Mutating a minibinder against an alcohol dehydrogenase-like domain

The target is an alcohol dehydrogenase-like C-terminal domain-containing protein from Aspergillaceae.

Target sequence: MGHCLKPRNVATDAVKTSYHAATRRAKVKPGQVAFLFDLGGLGFNALQIVLYRGARVIASDVRAELLDQGAQFGVPREDIVPAGKSVCDFVRERRLQGRIDTTLDFVGMHQTFQDAQHIIRRGGKLLCVGTLDEQNRVDMKIGIQKRLKIVF

Starting minibinder: EDDFSVTMEFDFEKGTARMYIEYDGKSKEIARKKFSNEESFNKIFKEFIKLAKKIIEEFLKKLKQ

Co-folded model of the target and the binder:
């Protein structure tokens, strides 16, 4: 009898399966810049994979302790959005416009989806892993203007 | 455990929408549509969300012991 690791997440049972596919489909390359929303379990796993692939990680989370964890595992403090700081303001102030190739959004909420579209470069790849809800209207006007590839 | 995923991909440069299923190391495209504007995109997005939820629910039922 082996042990069975069954995910128990009310909001993300189906999303956990999508997480593995989304992580593989990101296909970040050495030297690219990836912006990660949420450094919980899924996001932290993705952070490690992205760093292993030789890409730069910029990270955001509302929980300061998880941001500290990201720094401990290799994200320079200057690439961590301070808790409470606007993601868009951070990117603008750090002159990162046009330099973010991929966004990985493990929150999947309206605000993080909008922030991802604002900060990503033209032609970039936006991956959203999370609960999809038709009632939370997905506004993709910026994604259309930037000619993004958007993956859920 | 086998990896299962449902992925929706929207390419705004080409105006294409695609849905893939991956299971047991195999990947299959199960839907493909074209859109030319925001209105057609929104209709396809809602359709794909409904299809994805149905597929995921059916898969999760089959995982019950």
């Amino acid at each position: 009898m082996g042990h069975c690791l069954k995910p128990r997440n009310v909001a993300t049972d189906a999303v956990k399966t999508s997480y593995h596919a989304a992580t593989r489909r990101a296909k970040v390359k050495p030297g690219q810049v990836a912006f990660l929303f949420d450094l919980g379990g899924l996001g932290f796993n993705a952070l490690q994979i992205v760093l292993y692939r030789g890409a730069r990680v910029i990270a955001s989370d509302v929980r300061a302790e998880l941001l500290d964890q990201g720094a401990q595992f290799g994200v320079p403090r200057e690439d961590i959005v301070p808790a409470g700081k606007s993601v868009c303001d951070f990117v603008r102030e750090r002159r990162l416009q046009g330099r973010i190739d991929t966004t990985l959004d493990f929150v999947g909420m309206h605000q993080t989806f909008q922030d991802a579209q604002h900060i990503i470069r033209r032609g970039g790849k936006l991956l959203c892993v999370g609960t999809l809800d038709e009632q939370n209207r997905v506004d993709m006007k910026i994604g259309i203007q930037k000619r993004l590839k958007i993956v859920f | 455990e086998d990896d299962f995923s449902v992925t929706m991909e929207f390419d705004f440069e080409k105006g294409t929408a695609r849905m893939y299923i991956e299971y047991d190391g195999k990947s299959k495209e199960i839907a493909r549509k074209k859109f030319s504007n925001e209105e057609s995109f929104n209709k396809i997005f809602k359709e794909f969300i409904k299809l994805a939820k149905k597929i995921i629910e059916e898969f999760l039922k089959k995982l019950k012991q």

All structures and binding effects described here are computed, and none has been measured.

The first variant carries Phe45Lys in the binder's helix, and the modelled interaction gets weaker. Phe45 rests against the target's Val138, Met140 and Phe152, whereas lysine makes a hydrogen bond to the backbone of target Asn136. That bond is probably poor compensation for taking an aromatic ring off a hydrophobic patch. The starting design remains the current lead.

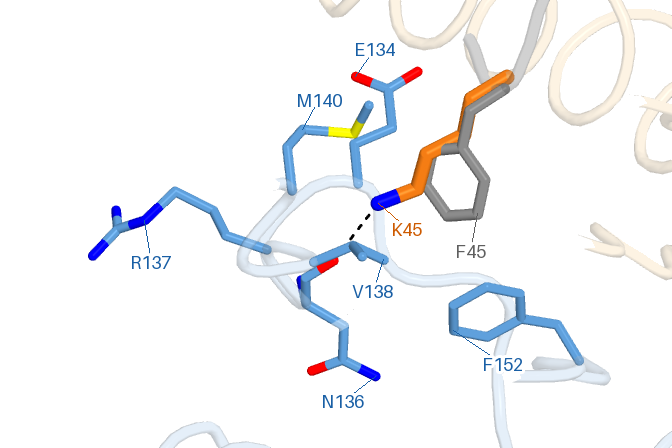
Phe45Lys near target Asn136, Val138, Met140 and Phe152, with the old side chain in gray, the new one in orange and target residues in blue. The close-ups each come from a single predicted structure, whose polar contacts are dashed; the text goes by what most predictions agree on, which may be fewer bonds.

Phe4Ile, Glu13Val and Lys50Glu together weaken the modelled interaction. Binder loop position 4 only grazes the target with either side chain, and Val13 lies against target Arg147 as the glutamate did. In the helix, Lys50 touches target Glu134, while Glu50 finds no lasting partner. Both charge changes look unfavorable beside those target residues, but neither is tested alone.

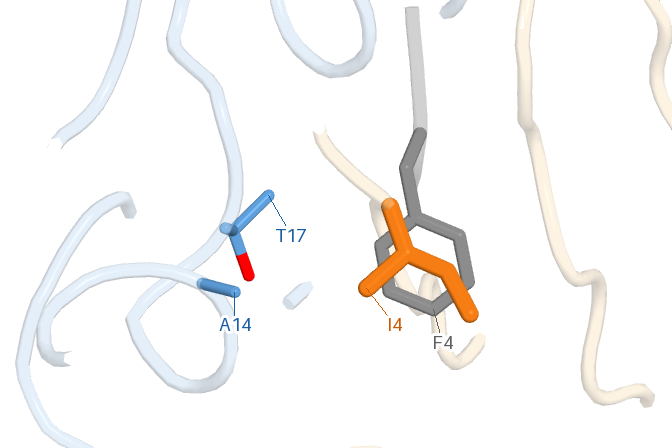
Phe4Ile, with target Ala14 and Thr17.

With Phe12Asn, the modelled interaction is weaker. From a binder loop, Phe12 nestles among the target's Met140, Gly143, Ile144, Arg147 and Ile150, and its backbone hydrogen-bonds to that of target Leu148. The variant cannot be placed reliably, so its contacts are unknown. A small polar amide presumably cannot fill this largely nonpolar pocket.

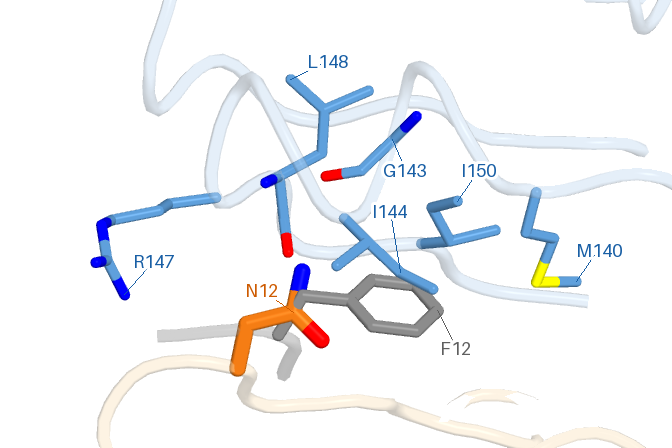
Phe12Asn laid onto the earlier design's pose, with target Met140, Gly143, Ile144, Arg147, Leu148 and Ile150.

Glu9Asp gives a weaker modelled interaction. Glu9, in the binder's first strand, lies along target Lys149, and the variant's position on the target is uncertain. Aspartate keeps the charge but is shorter and less suited to a beta strand, either of which might matter here.

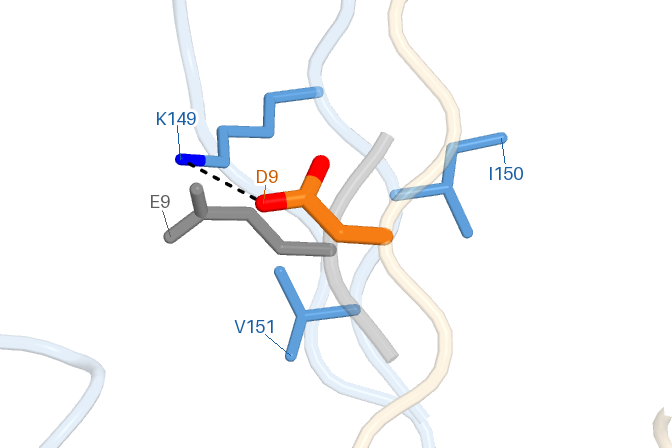
Glu9Asp, with target Lys149, Ile150 and Val151.

Combining Asp3Glu, Lys14Glu and Ile49Lys leaves the modelled interaction about the same. Binder loop position 3 loses its salt bridge to target Arg24, and position 14 has no stable contact before or after. In the helix, Ile49 leans on target Leu132 and Glu134, which Lys49 only brushes. These contacts may be dispensable, or the effects may cancel, and the current lead stays.

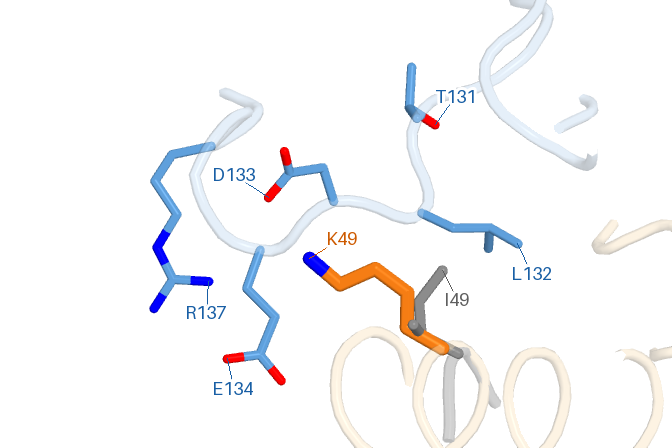
Ile49Lys, with target Thr131, Leu132, Asp133, Glu134 and Arg137.

Asp3Gln, Val6Ile and Lys50Tyr make little difference to the modelled interaction. Neutral Gln3 gives up the salt bridge to target Arg24, binder loop position 6 stays at the fringe of target Phe152, and Tyr50 loses touch with target Glu134. Neither Asp3 nor Lys50 appears essential, though the mutations are not kept.

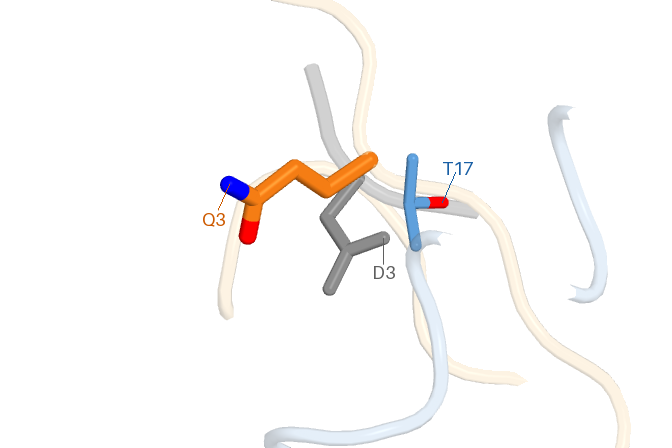
Asp3Gln, with the old binder laid onto the new pose and target Thr17 drawn.

The next variant carries Phe48Trp, and the modelled interaction gets stronger. Neither ring at this helix position makes lasting contact with the target, so direct contacts do not explain the gain. Elsewhere, binder Phe12 now touches target Leu148, binder Glu22 reaches target Ala21, and binder Glu38 forms a salt bridge with target Lys141. The larger ring may adjust the binder's own packing and hence how it sits. This variant becomes the current lead.

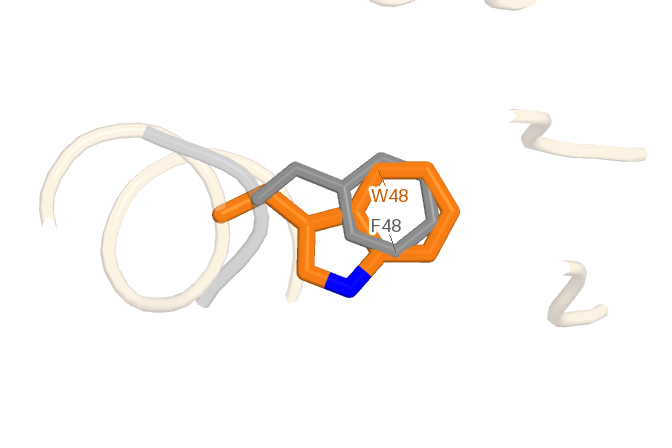
Phe48Trp, with no target residue close enough to be drawn.

Glu38Gln, made on this new lead, weakens the modelled interaction. In the binder's helix, Glu38 pairs with target Lys141 and touches target Ile144, although it also sits near the like charge of target Asp139. Glutamine instead contacts target Met140 and hydrogen-bonds to the backbone there and at Val138. The two side chains are nearly the same size, which suggests that the salt bridge is worth more than these bonds and the relief from repulsion.

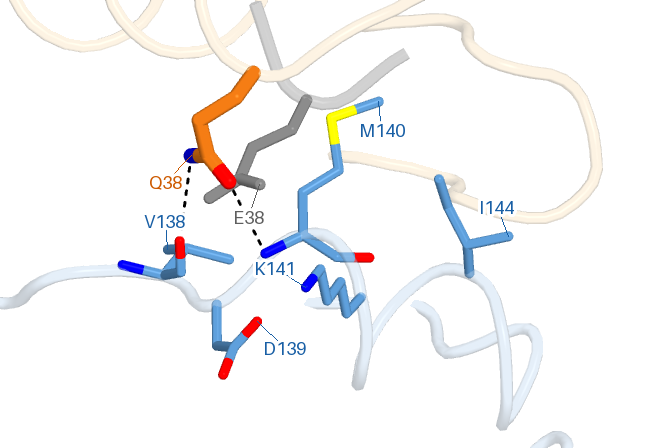
Glu38Gln, with target Val138, Asp139, Met140, Lys141 and Ile144.

With Thr7Pro, Ser27Glu and Ile49Lys, the modelled interaction grows stronger. In a binder loop, Pro7 settles against target Arg25, which threonine only skims in the current lead. Position 27, in the third strand, loses its hydrogen bond to that arginine, while binder Ser5 gains one. Lys49 trades isoleucine's contacts with target Asp133 and Glu134 for hydrogen bonds to the backbone of target Leu132 and Gln135.

An amine suits the backbone carbonyls of this acidic loop, but Ile49Lys also appeared in an earlier variant with no net gain, and no single mutation can be credited. All three pass into the current lead.

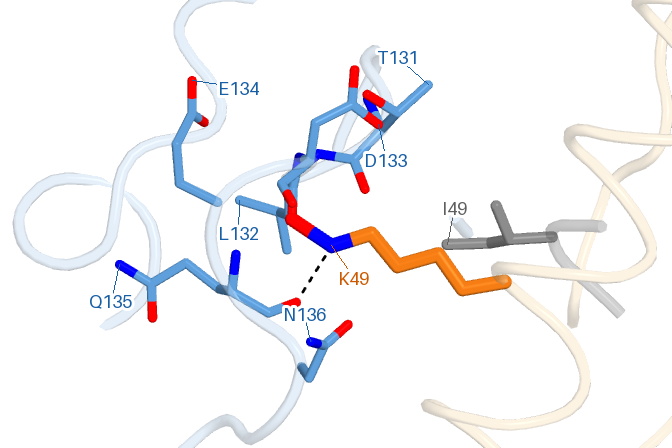
Ile49Lys, with the target loop from Thr131 to Asn136.

Phe41Tyr, Asn42Leu and Phe45Pro, all in the helix, make the modelled interaction much weaker. The binder shifts, and Tyr41 lies by target Arg137 and Asp139, away from the Val138, Met140 and Phe152 patch that phenylalanine covers. Leu42 contacts target Val138 and Met140 where asparagine touched target Arg137, and Pro45 loses all of phenylalanine's stable contacts. Proline also tends to break helices, so damage to the fold may add to the loss of hydrophobic contact.

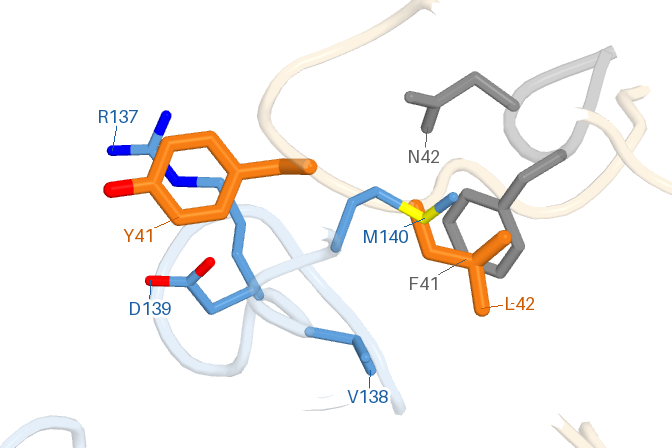
Phe41Tyr and Asn42Leu, with the old binder laid onto the new pose and target Arg137, Val138, Asp139 and Met140 drawn.

For Phe10Val, Glu22Val and Glu38Ala, the result is a weaker modelled interaction. Val10, in the first strand, keeps the backbone pairing with target Ile150 and the contact with target Phe152. Val22, in the second strand, cannot make glutamate's salt bridges to target Arg24 and Arg25, and Ala38 loses the one to target Lys141. The binder also moves. Lost charge pairing is a plausible cause, although the smaller side chain at position 10 may contribute.

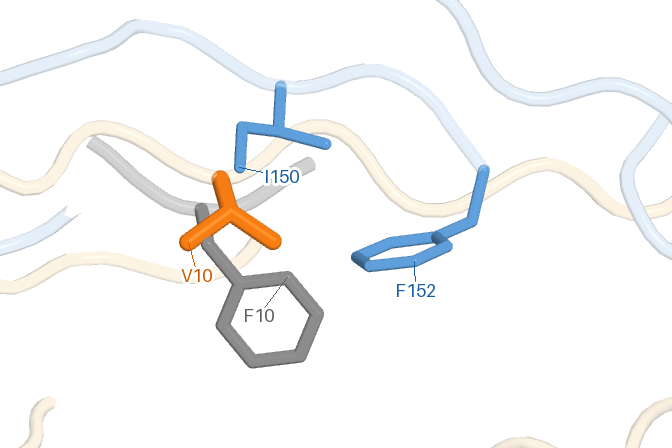
Phe10Val, with target Ile150 and Phe152.

Asp3Glu on its own leaves the modelled interaction essentially unchanged. The longer side chain exchanges the salt bridge with target Arg24 for contacts with target Cys4 and Ser18, including a hydrogen bond to the serine's backbone. This end of the binder seems able to switch partners at little cost, and Asp3 stays.

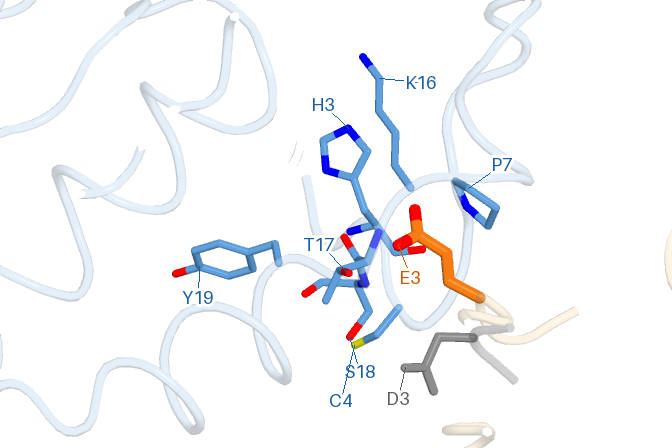
Asp3Glu, with target His3, Cys4, Pro7 and Lys16 through Tyr19.

Glu22Asp strengthens the modelled interaction. Both acids form salt bridges with target Arg24 and Arg25, so the contacts alone do not account for the difference. Aspartate has less freedom to rotate and may hold its charge in a better position between the arginines. The mutation joins the current lead.

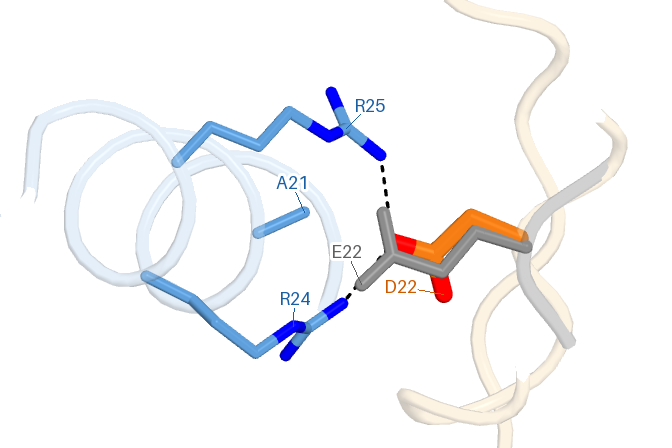
Glu22Asp, with target Ala21, Arg24 and Arg25.

When Phe10Leu, Ile21Thr and Asn42Asp are introduced, the modelled interaction gets weaker. Leu10 keeps the strand pairing and lies against target Ile150 and Phe152, while position 21, in the second strand, stays out of steady contact. Asp42 loses asparagine's contact with target Arg137 and its hydrogen bond to the backbone of target Val138, and binder Glu38 loses its salt bridge. Unlike asparagine, aspartate cannot donate a side-chain hydrogen bond, which may explain part of the decline.

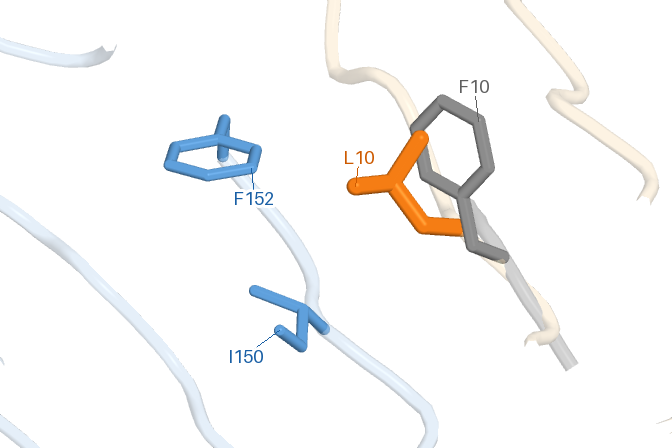
Phe10Leu, with target Ile150 and Phe152.

A variant with Phe10Glu, Glu38Asp and Lys46Pro has a far weaker modelled interaction. Glu10 retains the backbone bond to target Ile150 but loses the contact with target Phe152. Asp38 no longer pairs with target Lys141, and Pro46 gives up lysine's contact with target Asn136, while neighboring binder Phe45 pulls away from target Asn136 and Val138. A charge beside a hydrophobic patch, a shortened acid and a proline in the helix could each be costly.

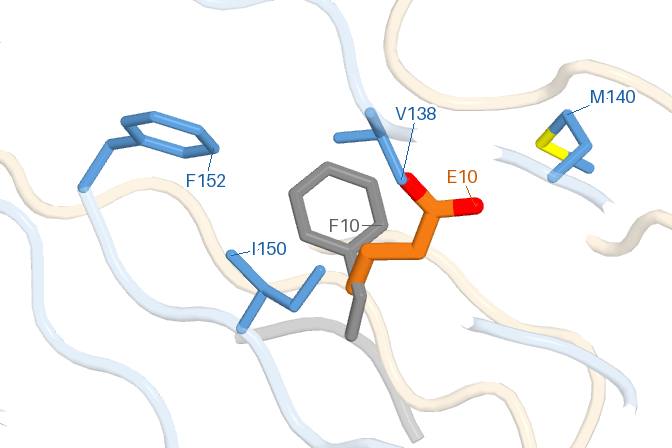
Phe10Glu, with target Val138, Met140, Ile150 and Phe152.

Asp3Glu, now in the lead containing Asp22, has no appreciable effect on the modelled interaction. Here aspartate only grazes target Ala21 and Arg24, whereas glutamate rests on the alanine and forms a salt bridge with the arginine. An exposed ion pair near a chain end probably adds little, and the current lead is retained.

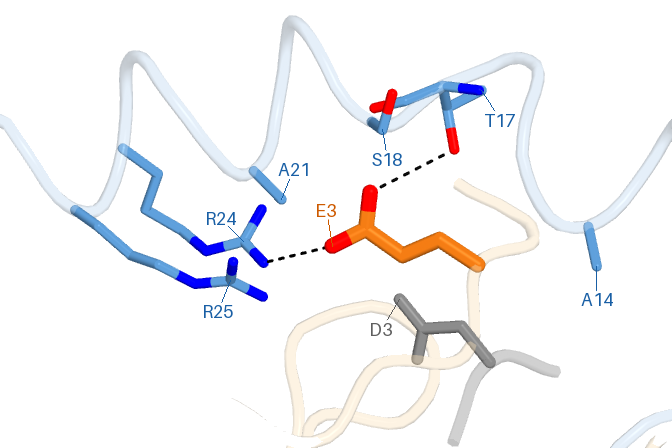
Asp3Glu, with target Ala14, Thr17, Ser18, Ala21, Arg24 and Arg25.

Pro7Val, Tyr23Leu and Phe41Leu yield a weaker modelled interaction. Val7 touches target Arg25 as proline does, and position 23, in the second strand, has no lasting target contact in either form. Leu41 keeps target Met140 but loses target Val138 and Phe152. Leucine may be too small to span the patch, although effects of the other mutations on the binder's shape cannot be excluded.

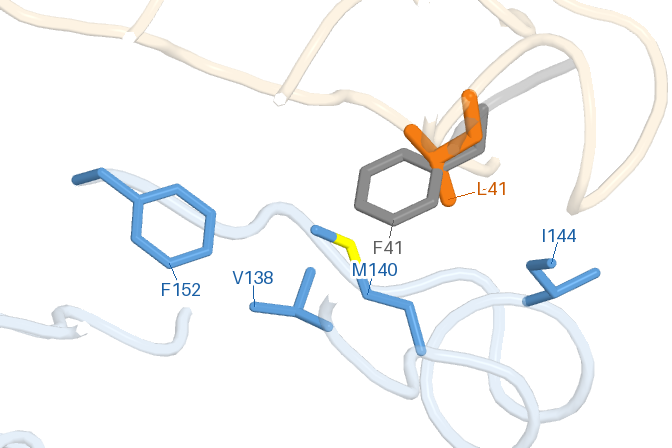
Phe41Leu, with target Val138, Met140, Ile144 and Phe152.

The best design overall carries Thr7Pro, Glu22Asp, Ser27Glu, Phe48Trp and Ile49Lys. Its interface is predicted with confidence, and its modelled interaction is far stronger than that of the starting design.

Final minibinder: EDDFSVPMEFDFEKGTARMYIDYDGKEKEIARKKFSNEESFNKIFKEWKKLAKKIIEEFLKKLKQ

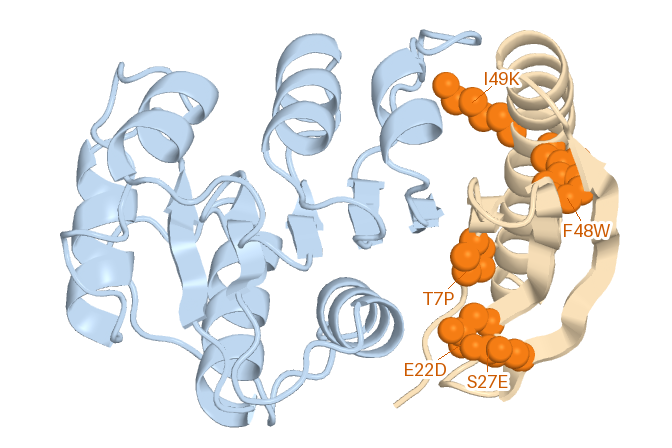
The whole final complex, with the target in pale blue, the binder in pale orange and the side chains that differ from the start as orange spheres.

The predictions favor a binder that pairs a strand with the target and covers the hydrophobic surface beside it. Binder Met8, Phe10 and Phe12 make backbone hydrogen bonds to target Phe152, Ile150 and Leu148, respectively. Aromatic rings are favored at binder position 12, against target Met140, Ile144 and Ile150, and at position 45, against target Val138 and Phe152. Phenylalanine also appears preferable at positions 10 and 41, though these were only changed alongside others.

Around this core, the predictions favor aspartate at binder position 22 for target Arg24 and Arg25, glutamate at 38 for target Lys141, and glutamate over aspartate at 9. Tryptophan at 48 seems to help indirectly. With less certainty, they support Pro7 against target Arg25, Asn42 by the backbone of target Val138, and Lys49 by the target loop from Thr131 to Gln135, while binder position 3 is tolerant. They argue against polar or charged replacements for the interface phenylalanines, against removing the acids at 22 and 38, and against proline within the helix.